# Mutating a minibinder against Sphingomonas GTP cyclohydrolase

The target is GTP cyclohydrolase from Sphingomonas.

Target sequence: MIRPATPLTLVLITYTDMDAIERLRPAHVEWIREAIDAGVMLLAGRRDDAAGGVLLFRGTPEHVRPVAESDPFVTGGGATIELVGFPANLAADALAGVLG

Starting binder: SALENALALFAFKSRIKHALRKNPDLTEEEGVKFLDTVISKMPGVPKSVADEAKAFAKRLIRAVKKAAAAGGPSPVDKFN

This is the structural model for those sequences.
């Protein structure tokens, strides 16, 4: 359960141009798949309010920001992002190996 | 650290893909120069990471040119 000091960054995506988002979504989905395959992103999901998405990255906001800003939704001008850094102080046992 | 290197490399790959979406005619020389600019803004990037990003860019640019010559779709979005 416990994995102290593992740095994580939550990225909140807010859509600002829905036409752009729909055009950019295929590239965004591939970017997510690649980030997960590269081991830098742990999960991604759409927000319940349909206003954006949520990404969870390994690393601190300082190191994650260049990655998050490279999201096709962001580079394509369809969304803004907010980063929240936090340590993985407590985690379910099933996640301990994944968190490193 | 290995994680910091993976994050940087992934960001560089994403940036060159974006550049190629905007300019499919980007040359290998132009791609390398673009990456030099991006890398110069990030302190502490190891040479090995920079070299790997540039090798990726050259491979991707060659693939884009090959697909264009064959009349096929751009490989940018799914390229590894």
């Amino acid at each position: 359960m416990i994995r102290p000091a593992t740095p994580l960054t939550l990225v909140l995506i807010t859509y600002t141009d829905m036409d752009a988002i729909e055009r950019l979504r295929p590239a965004h989905v591939e970017w997510i798949r690649e980030a997960i395959d590269a081991g830098v992103m742990l999960l991604a999901g759409r927000r319940d309010d349909a206003a954006g998405g949520v990404l969870l990255f390994r690393g601190t906001p300082e190191h994650v920001r260049p990655v998050a800003e490279s999201d096709p939704f962001v580079t394509g001008g369809g969304a803004t992002i907010e980063l929240v850094g936090f340590p993985a102080n407590l985690a379910a046992d099933a996640l301990a190996g994944v968190l490193g | 650290s290995a994680l910091e290197n993976a994050l940087a490399l992934f960001a560089f790959k994403s940036r060159i893909k974006h550049a190629l979406r905007k300019n499919p005619d980007l040359t290998e020389e132009e791609g390398v120069k673009f990456l030099d600019t991006v890398i110069s803004k990030m302190p502490g990037v190891p040479k090995s990471v920079a070299d790997e990003a540039k090798a990726f860019a050259k491979r991707l640019i060659r693939a884009v040119k090959k697909a264009a010559a064959a009349g096929g779709p751009s490989p940018v979005d799914k390229f590894n």

All structures and effects here are computed, not measured, and come from comparing predicted interfaces.

## Glutamine in place of Leu7, valine in place of Lys22

Should these mutations be avoided? No, they boost predicted binding, and this design becomes the parent sequence.

Both sit in the binder's first helix. Leu7 lies against target Val40, His63, Val64 and Val67. Glutamine keeps Val40 and Val67, and its amide adds a hydrogen bond to the target's Arg58 backbone. Position 22 makes no steady contact either way, so glutamine is the likelier cause, though neither mutation is tested alone.

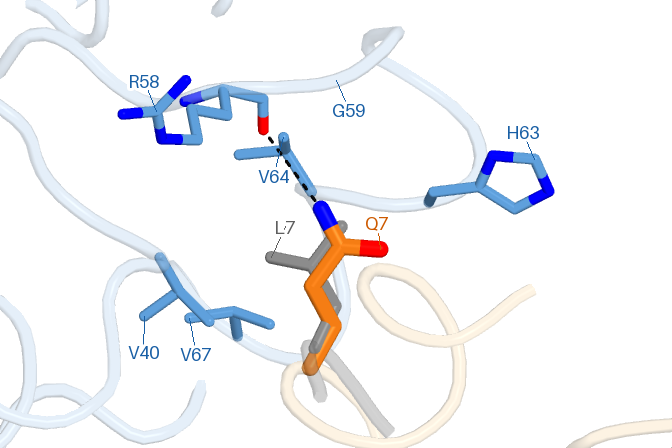
Glutamine (orange) in place of Leu7 (gray), with target residues including Val40, Arg58 and Val67 (blue). Each close-up shows one of several predicted models, with close polar atoms joined by dashes; a bond that most other predictions lack is treated as absent in the text.

## Isoleucine in place of Phe79

How does this mutation look for binding? Poor; modelled binding deteriorates.

Either side chain at this loop position only grazes target Glu34. The neighboring binder Lys78 loses its contact with target Glu30, so the aromatic ring may help position the loop.

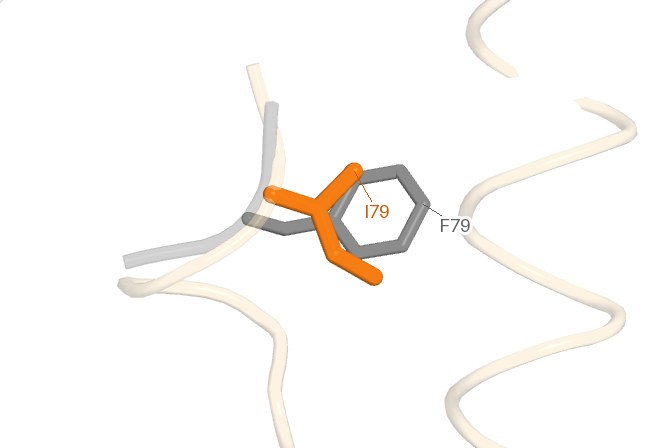
Isoleucine in place of Phe79, with no target residue near enough to draw.

## Isoleucine in place of Leu3, tyrosine in place of Gln7

Would this design bind better or worse than the parent sequence? Worse; predicted binding drops.

Tyrosine retains the backbone hydrogen bond and reaches target His63 and Val64. However, binder position 3 lets go of target Arg58, and binder Phe10 leaves target Val40. Either mutation could be responsible.

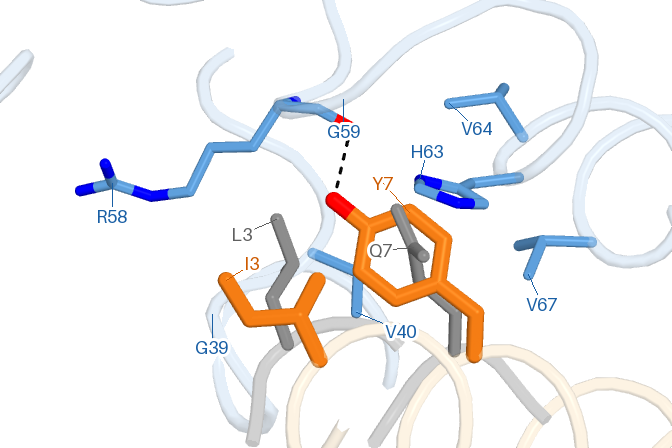
Isoleucine in place of Leu3 and tyrosine in place of Gln7, near target Val40, Arg58 and His63.

## Tyrosine in place of Ser14

Is tyrosine here an upgrade? No, it is a large predicted downgrade.

Ser14, in the first helix, hydrogen-bonds to target Trp31 and touches Ser70. Tyrosine rests against Trp31 and bonds to target Glu34 instead. Binder Phe10, Asp77 and Lys78 all lose contacts, suggesting that accommodating the long side chain shifts the binder.

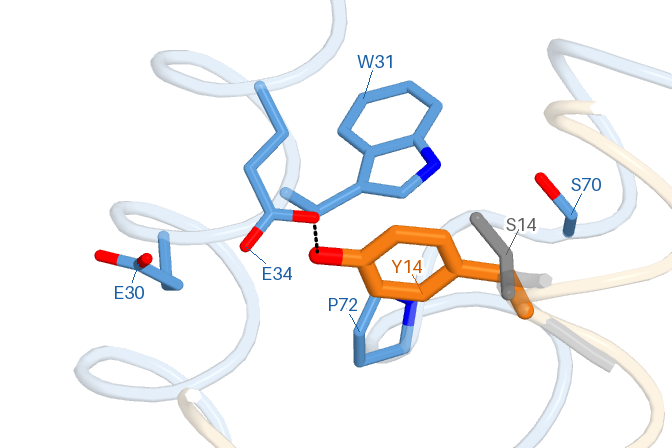
Tyrosine in place of Ser14, near target Trp31, Glu34 and Ser70.

## Tryptophan in place of both Gln7 and Met42

Should this pair be avoided? Yes, computed binding falls sharply.

In the parent sequence, Gln7 bonds to the target's Arg58 backbone and the loop residue Met42 touches target Pro66. The new design cannot be placed reliably on the target. Crowding by the large rings is plausible, but neither can be singled out.

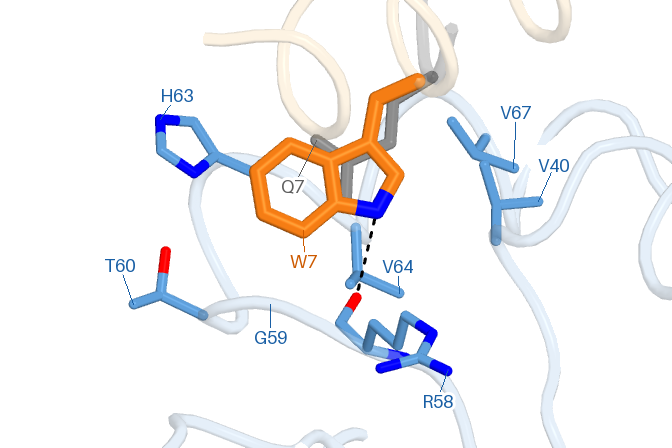
Tryptophan in place of Gln7, near target Val40, Arg58 and Val67.

## Phenylalanine in place of Arg21

How does phenylalanine look here? Unfavorable; predicted binding weakens.

Arg21, in the first helix, only brushes target Ala27 and Pro72. Phenylalanine finds no steady partner, and binder Asp77 loses Ala27. A flexible, charged side chain may suit this edge of the interface better than a hydrophobic one.

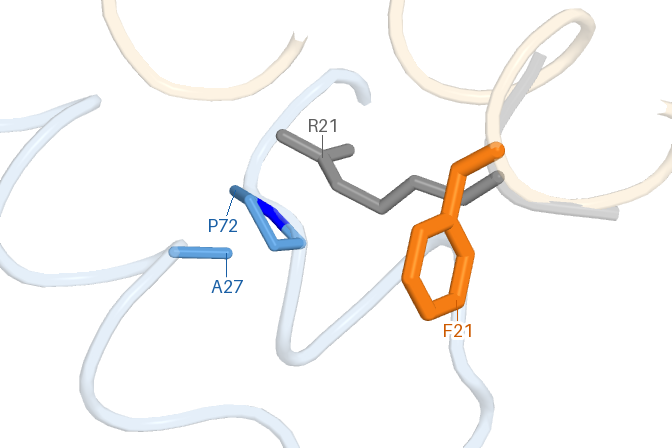
Phenylalanine in place of Arg21, near target Ala27 and Pro72.

## Leucine in place of Ala8, glutamine in place of His18

If ordered, would this design bind better or worse? Neither; it is predicted to be about the same, and the parent sequence stays.

In the first helix, glutamine gives up the histidine's hydrogen bond to target Thr75, while leucine just reaches target Pro66. Binder Glu4 gains a hydrogen bond to target His63, and binder Arg21 settles against target Ala27, so gains may offset losses.

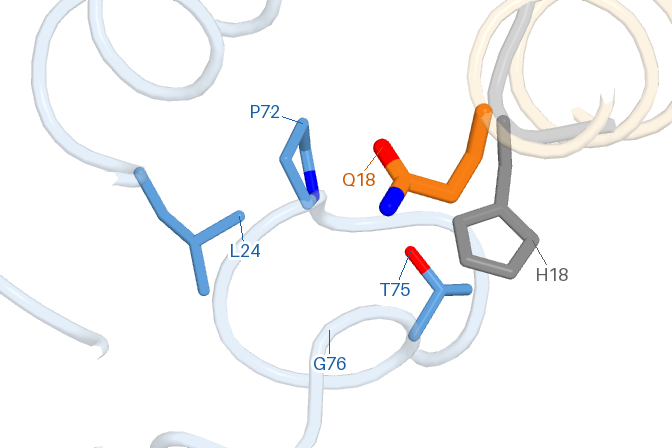
Glutamine in place of His18, near target Leu24, Pro72 and Thr75.

## Leucine in place of Ser14

Is leucine an upgrade over the parent sequence? No, it is a severe downgrade in modelled binding.

No dependable bound arrangement emerges. Leucine's hydrocarbon side chain cannot replace serine's hydrogen bond to target Trp31, which suggests that this spot needs a polar group.

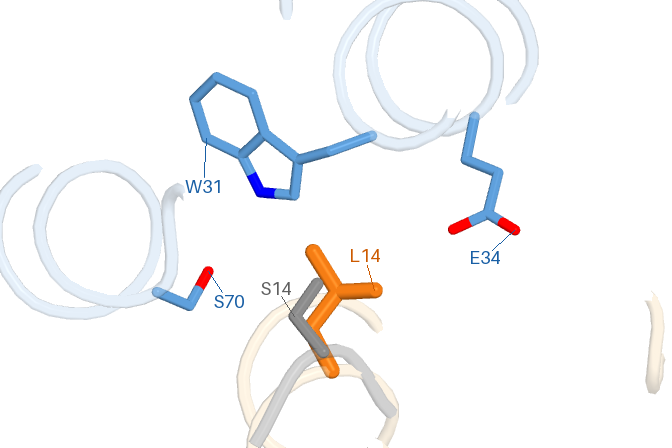
Leucine in place of Ser14, near target Trp31, Glu34 and Ser70.

## Tyrosine in place of Ser14, methionine in place of Arg21

Should this combination be avoided? Yes, predicted binding drops.

Tyrosine again bonds to target Glu34 instead of Trp31, methionine makes no lasting contact, and binder His18 loses its hydrogen bond to target Thr75. The setback is smaller than with tyrosine alone, for reasons the contacts leave unclear.

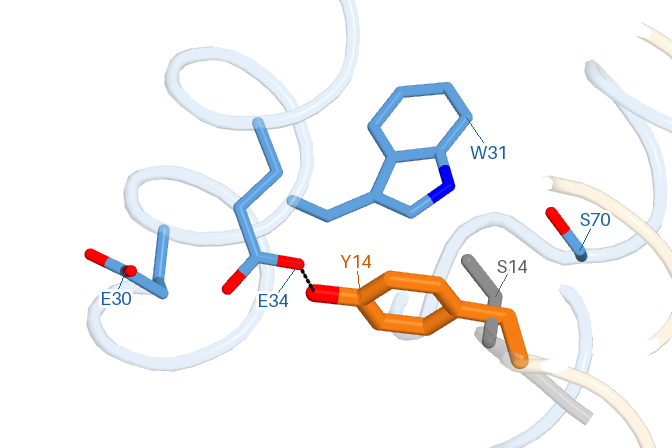
Tyrosine in place of Ser14, near target Glu30, Trp31 and Glu34.

## Glutamine in place of Arg15

How does this mutation look for binding? Promising: predicted binding improves, and Gln15 joins the parent sequence.

Both side chains reach from the first helix to target Ser70, so the contacts do not explain the gain. A shorter, uncharged side chain may simply fit more easily.

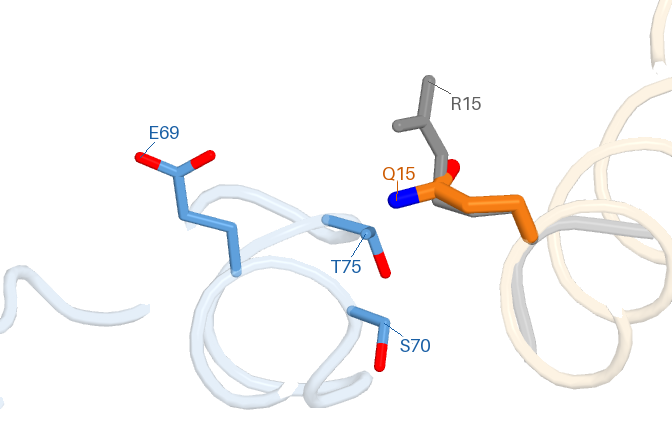
Glutamine in place of Arg15, near target Glu69, Ser70 and Thr75.

## Proline in place of Leu3

Does this design bind the target more or less tightly than the parent sequence? Far less tightly, according to the prediction.

Leu3 leans on target Arg58, whereas the proline design has no trustworthy docked position. Proline lacks leucine's reach and restricts the backbone, so it may both remove that contact and distort the start of the helix.

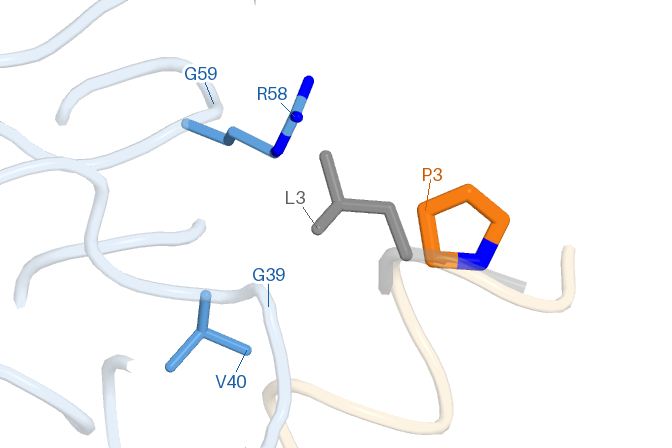
Proline in place of Leu3, near target Val40 and Arg58.

## Glutamine in place of Ser14, histidine in place of Gln15

Is this pair an upgrade? No, it is a major predicted downgrade.

Gln14 still touches target Trp31 and Ser70, but its hydrogen bond goes to target Glu34. His15 leaves Ser70 and only skims target Pro66. The damage cannot be apportioned between these neighboring mutations.

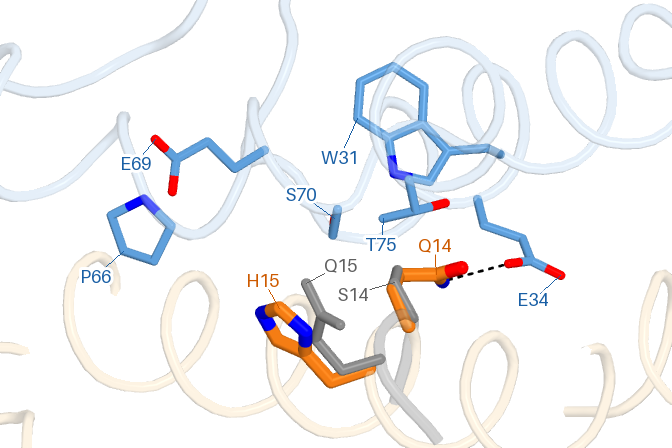
Glutamine in place of Ser14 and histidine in place of Gln15, near target Trp31, Glu34 and Ser70.

## Arginine in place of Lys78

Should arginine be avoided here? Not necessarily; it is neutral for predicted binding, though it is not carried forward.

This loop lysine already lies against target Glu30, and arginine adds a salt bridge to it. Water competes for charged groups, which may be why the new pairing brings no clear benefit.

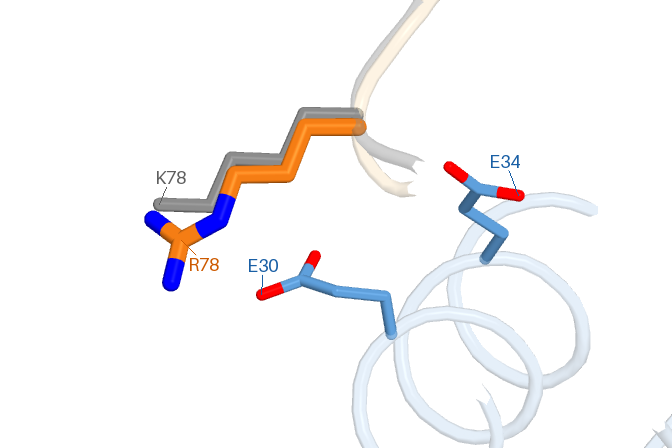
Arginine in place of Lys78, near target Glu30 and Glu34.

## Glutamine in place of His18

How does this mutation look on its own? Very poor; modelled binding deteriorates greatly.

In the current parent sequence, His18 touches target Thr75 without a hydrogen bond. Glutamine does likewise, leaving the loss unexplained. The same mutation appears in the neutral design carrying Leu8 and Arg15, so its effect seems to depend on context.

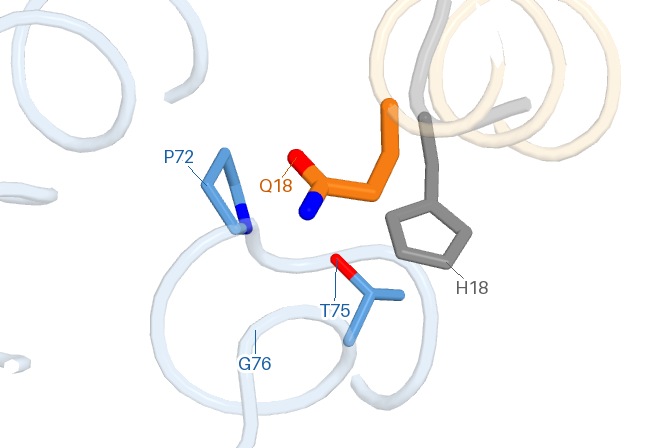
Glutamine in place of His18, near target Pro72, Thr75 and Gly76.

## Phenylalanine in place of Gln7

Is this design expected to bind better or worse than the parent sequence? Much worse; predicted binding plunges.

Its placement on the target becomes uncertain. Phenylalanine adds rigid bulk near target Val40 and Val67 and cannot form glutamine's hydrogen bond to the Arg58 backbone; both may matter.

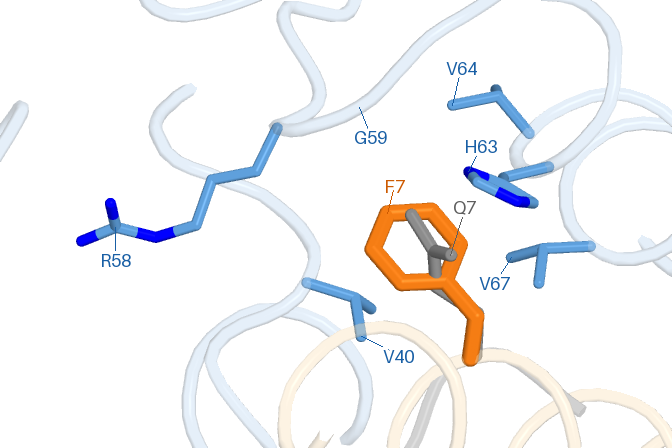
Phenylalanine in place of Gln7, near target Val40, Arg58 and Val67.

## Valine in place of Lys17

Is valine here an upgrade? No, it is a steep downgrade in computed binding.

Lys17 extends from the first helix to form a salt bridge with target Glu34. Short, uncharged valine makes no steady contact, and binder Ser14 also loses its hydrogen bond to target Trp31. The charge pair probably helps hold this stretch of helix in position.

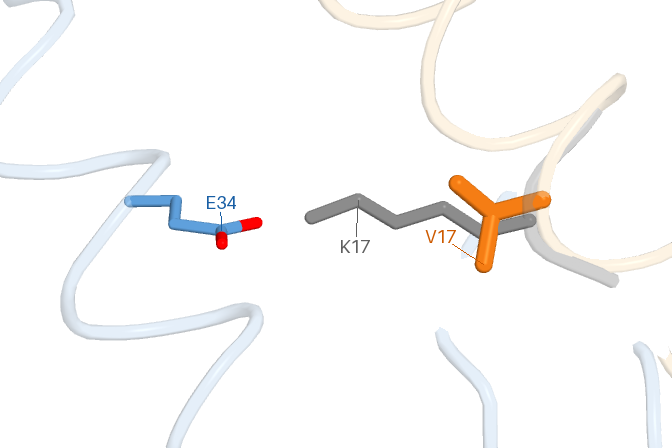
Valine in place of Lys17, near target Glu34.

## Histidine in place of Ser14

Should histidine be avoided here? Not necessarily; predicted binding is about level, and the parent sequence keeps serine.

Histidine rests on target Trp31 and bonds to Glu34, while binder Phe10, Ala11 and Gln15 lose some contact. Tyrosine takes the same partners yet fares badly, so the switch to Glu34 cannot alone explain the outcomes. Histidine's smaller polar ring may be easier to accommodate.

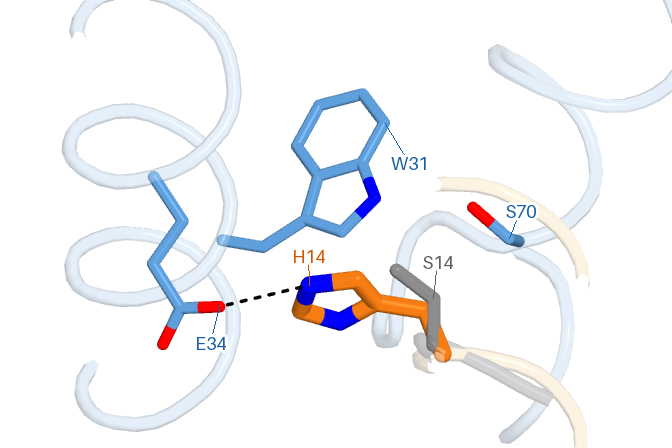
Histidine in place of Ser14, near target Trp31, Glu34 and Ser70.

## Proline in place of Glu4

How does proline look at this position? Poor; expected binding declines.

Glu4's contact with target His63 disappears, and binder Ala11 comes away from target Pro66. As at position 3, proline may disturb the helix while also removing a useful side chain.

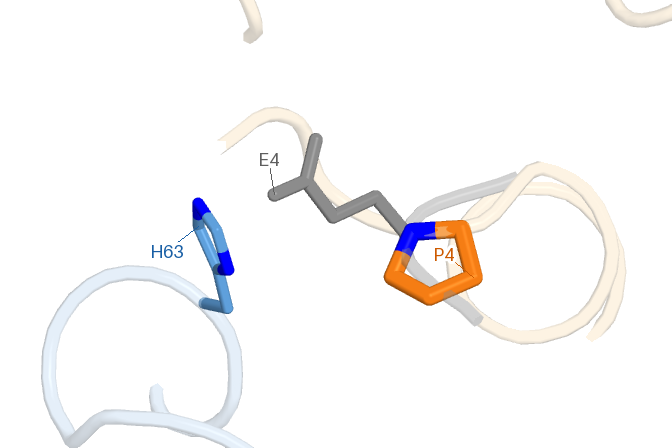
Proline in place of Glu4, near target His63.

## Valine in place of Ala11

Would ordering this design give a better or worse binder? Better; predicted binding improves, and valine is kept.

Both residues face target Pro66 and Val67 from the first helix. Valine's extra methyl groups probably fill this hydrophobic spot more snugly, although binder Gln15 loses its contact with target Ser70.

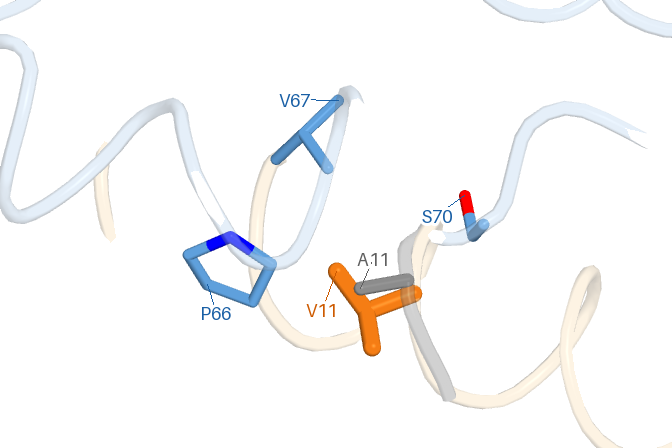
Valine in place of Ala11, near target Pro66, Val67 and Ser70.

## The design with Gln7, Val11, Gln15 and Val22

The best design overall has glutamine in place of Leu7 and Arg15, and valine in place of Ala11 and Lys22. It is predicted to bind far better than the starting binder, with a confidently modelled interface.

Final sequence: SALENAQALFVFKSQIKHALRVNPDLTEEEGVKFLDTVISKMPGVPKSVADEAKAFAKRLIRAVKKAAAAGGPSPVDKFN

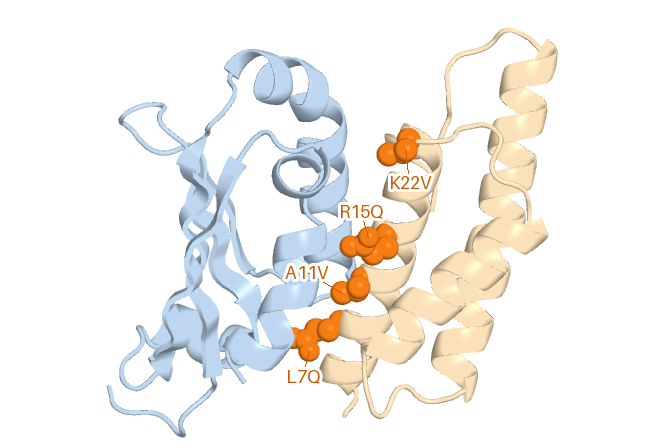
The final complex, with the target pale blue, the binder pale orange and the mutated side chains as orange spheres.

## What this target wants from a binder

The predictions favor a helix that combines hydrophobic packing with well-placed polar groups. Binder Phe10 lies against target Trp31, Glu34, Ala35, Val40 and Val67, though no design varies it. Beside it, valine suits position 11 better than alanine. Near the start of the helix, Leu3 covers target Val40 and Arg58, Glu4 meets target His63, and the slender Gln7 both packs and hydrogen-bonds to the target backbone.

Farther along, the predictions favor serine at position 14 for its bond to target Trp31, with histidine tolerated, and glutamine over arginine at 15. They also favor a positive charge at 17 for target Glu34, and histidine at 18 against target Thr75. In the binder's loop, Asp77 and Lys78 meet target Ala27 and Glu30, and arginine serves about equally at 78.

The predictions argue against proline at binder positions 3 and 4, aromatic rings at 7, leucine or tyrosine at 14, and loss of the Lys17 salt bridge. Even Arg21 and Phe79, which hardly reach the target, appear worth keeping.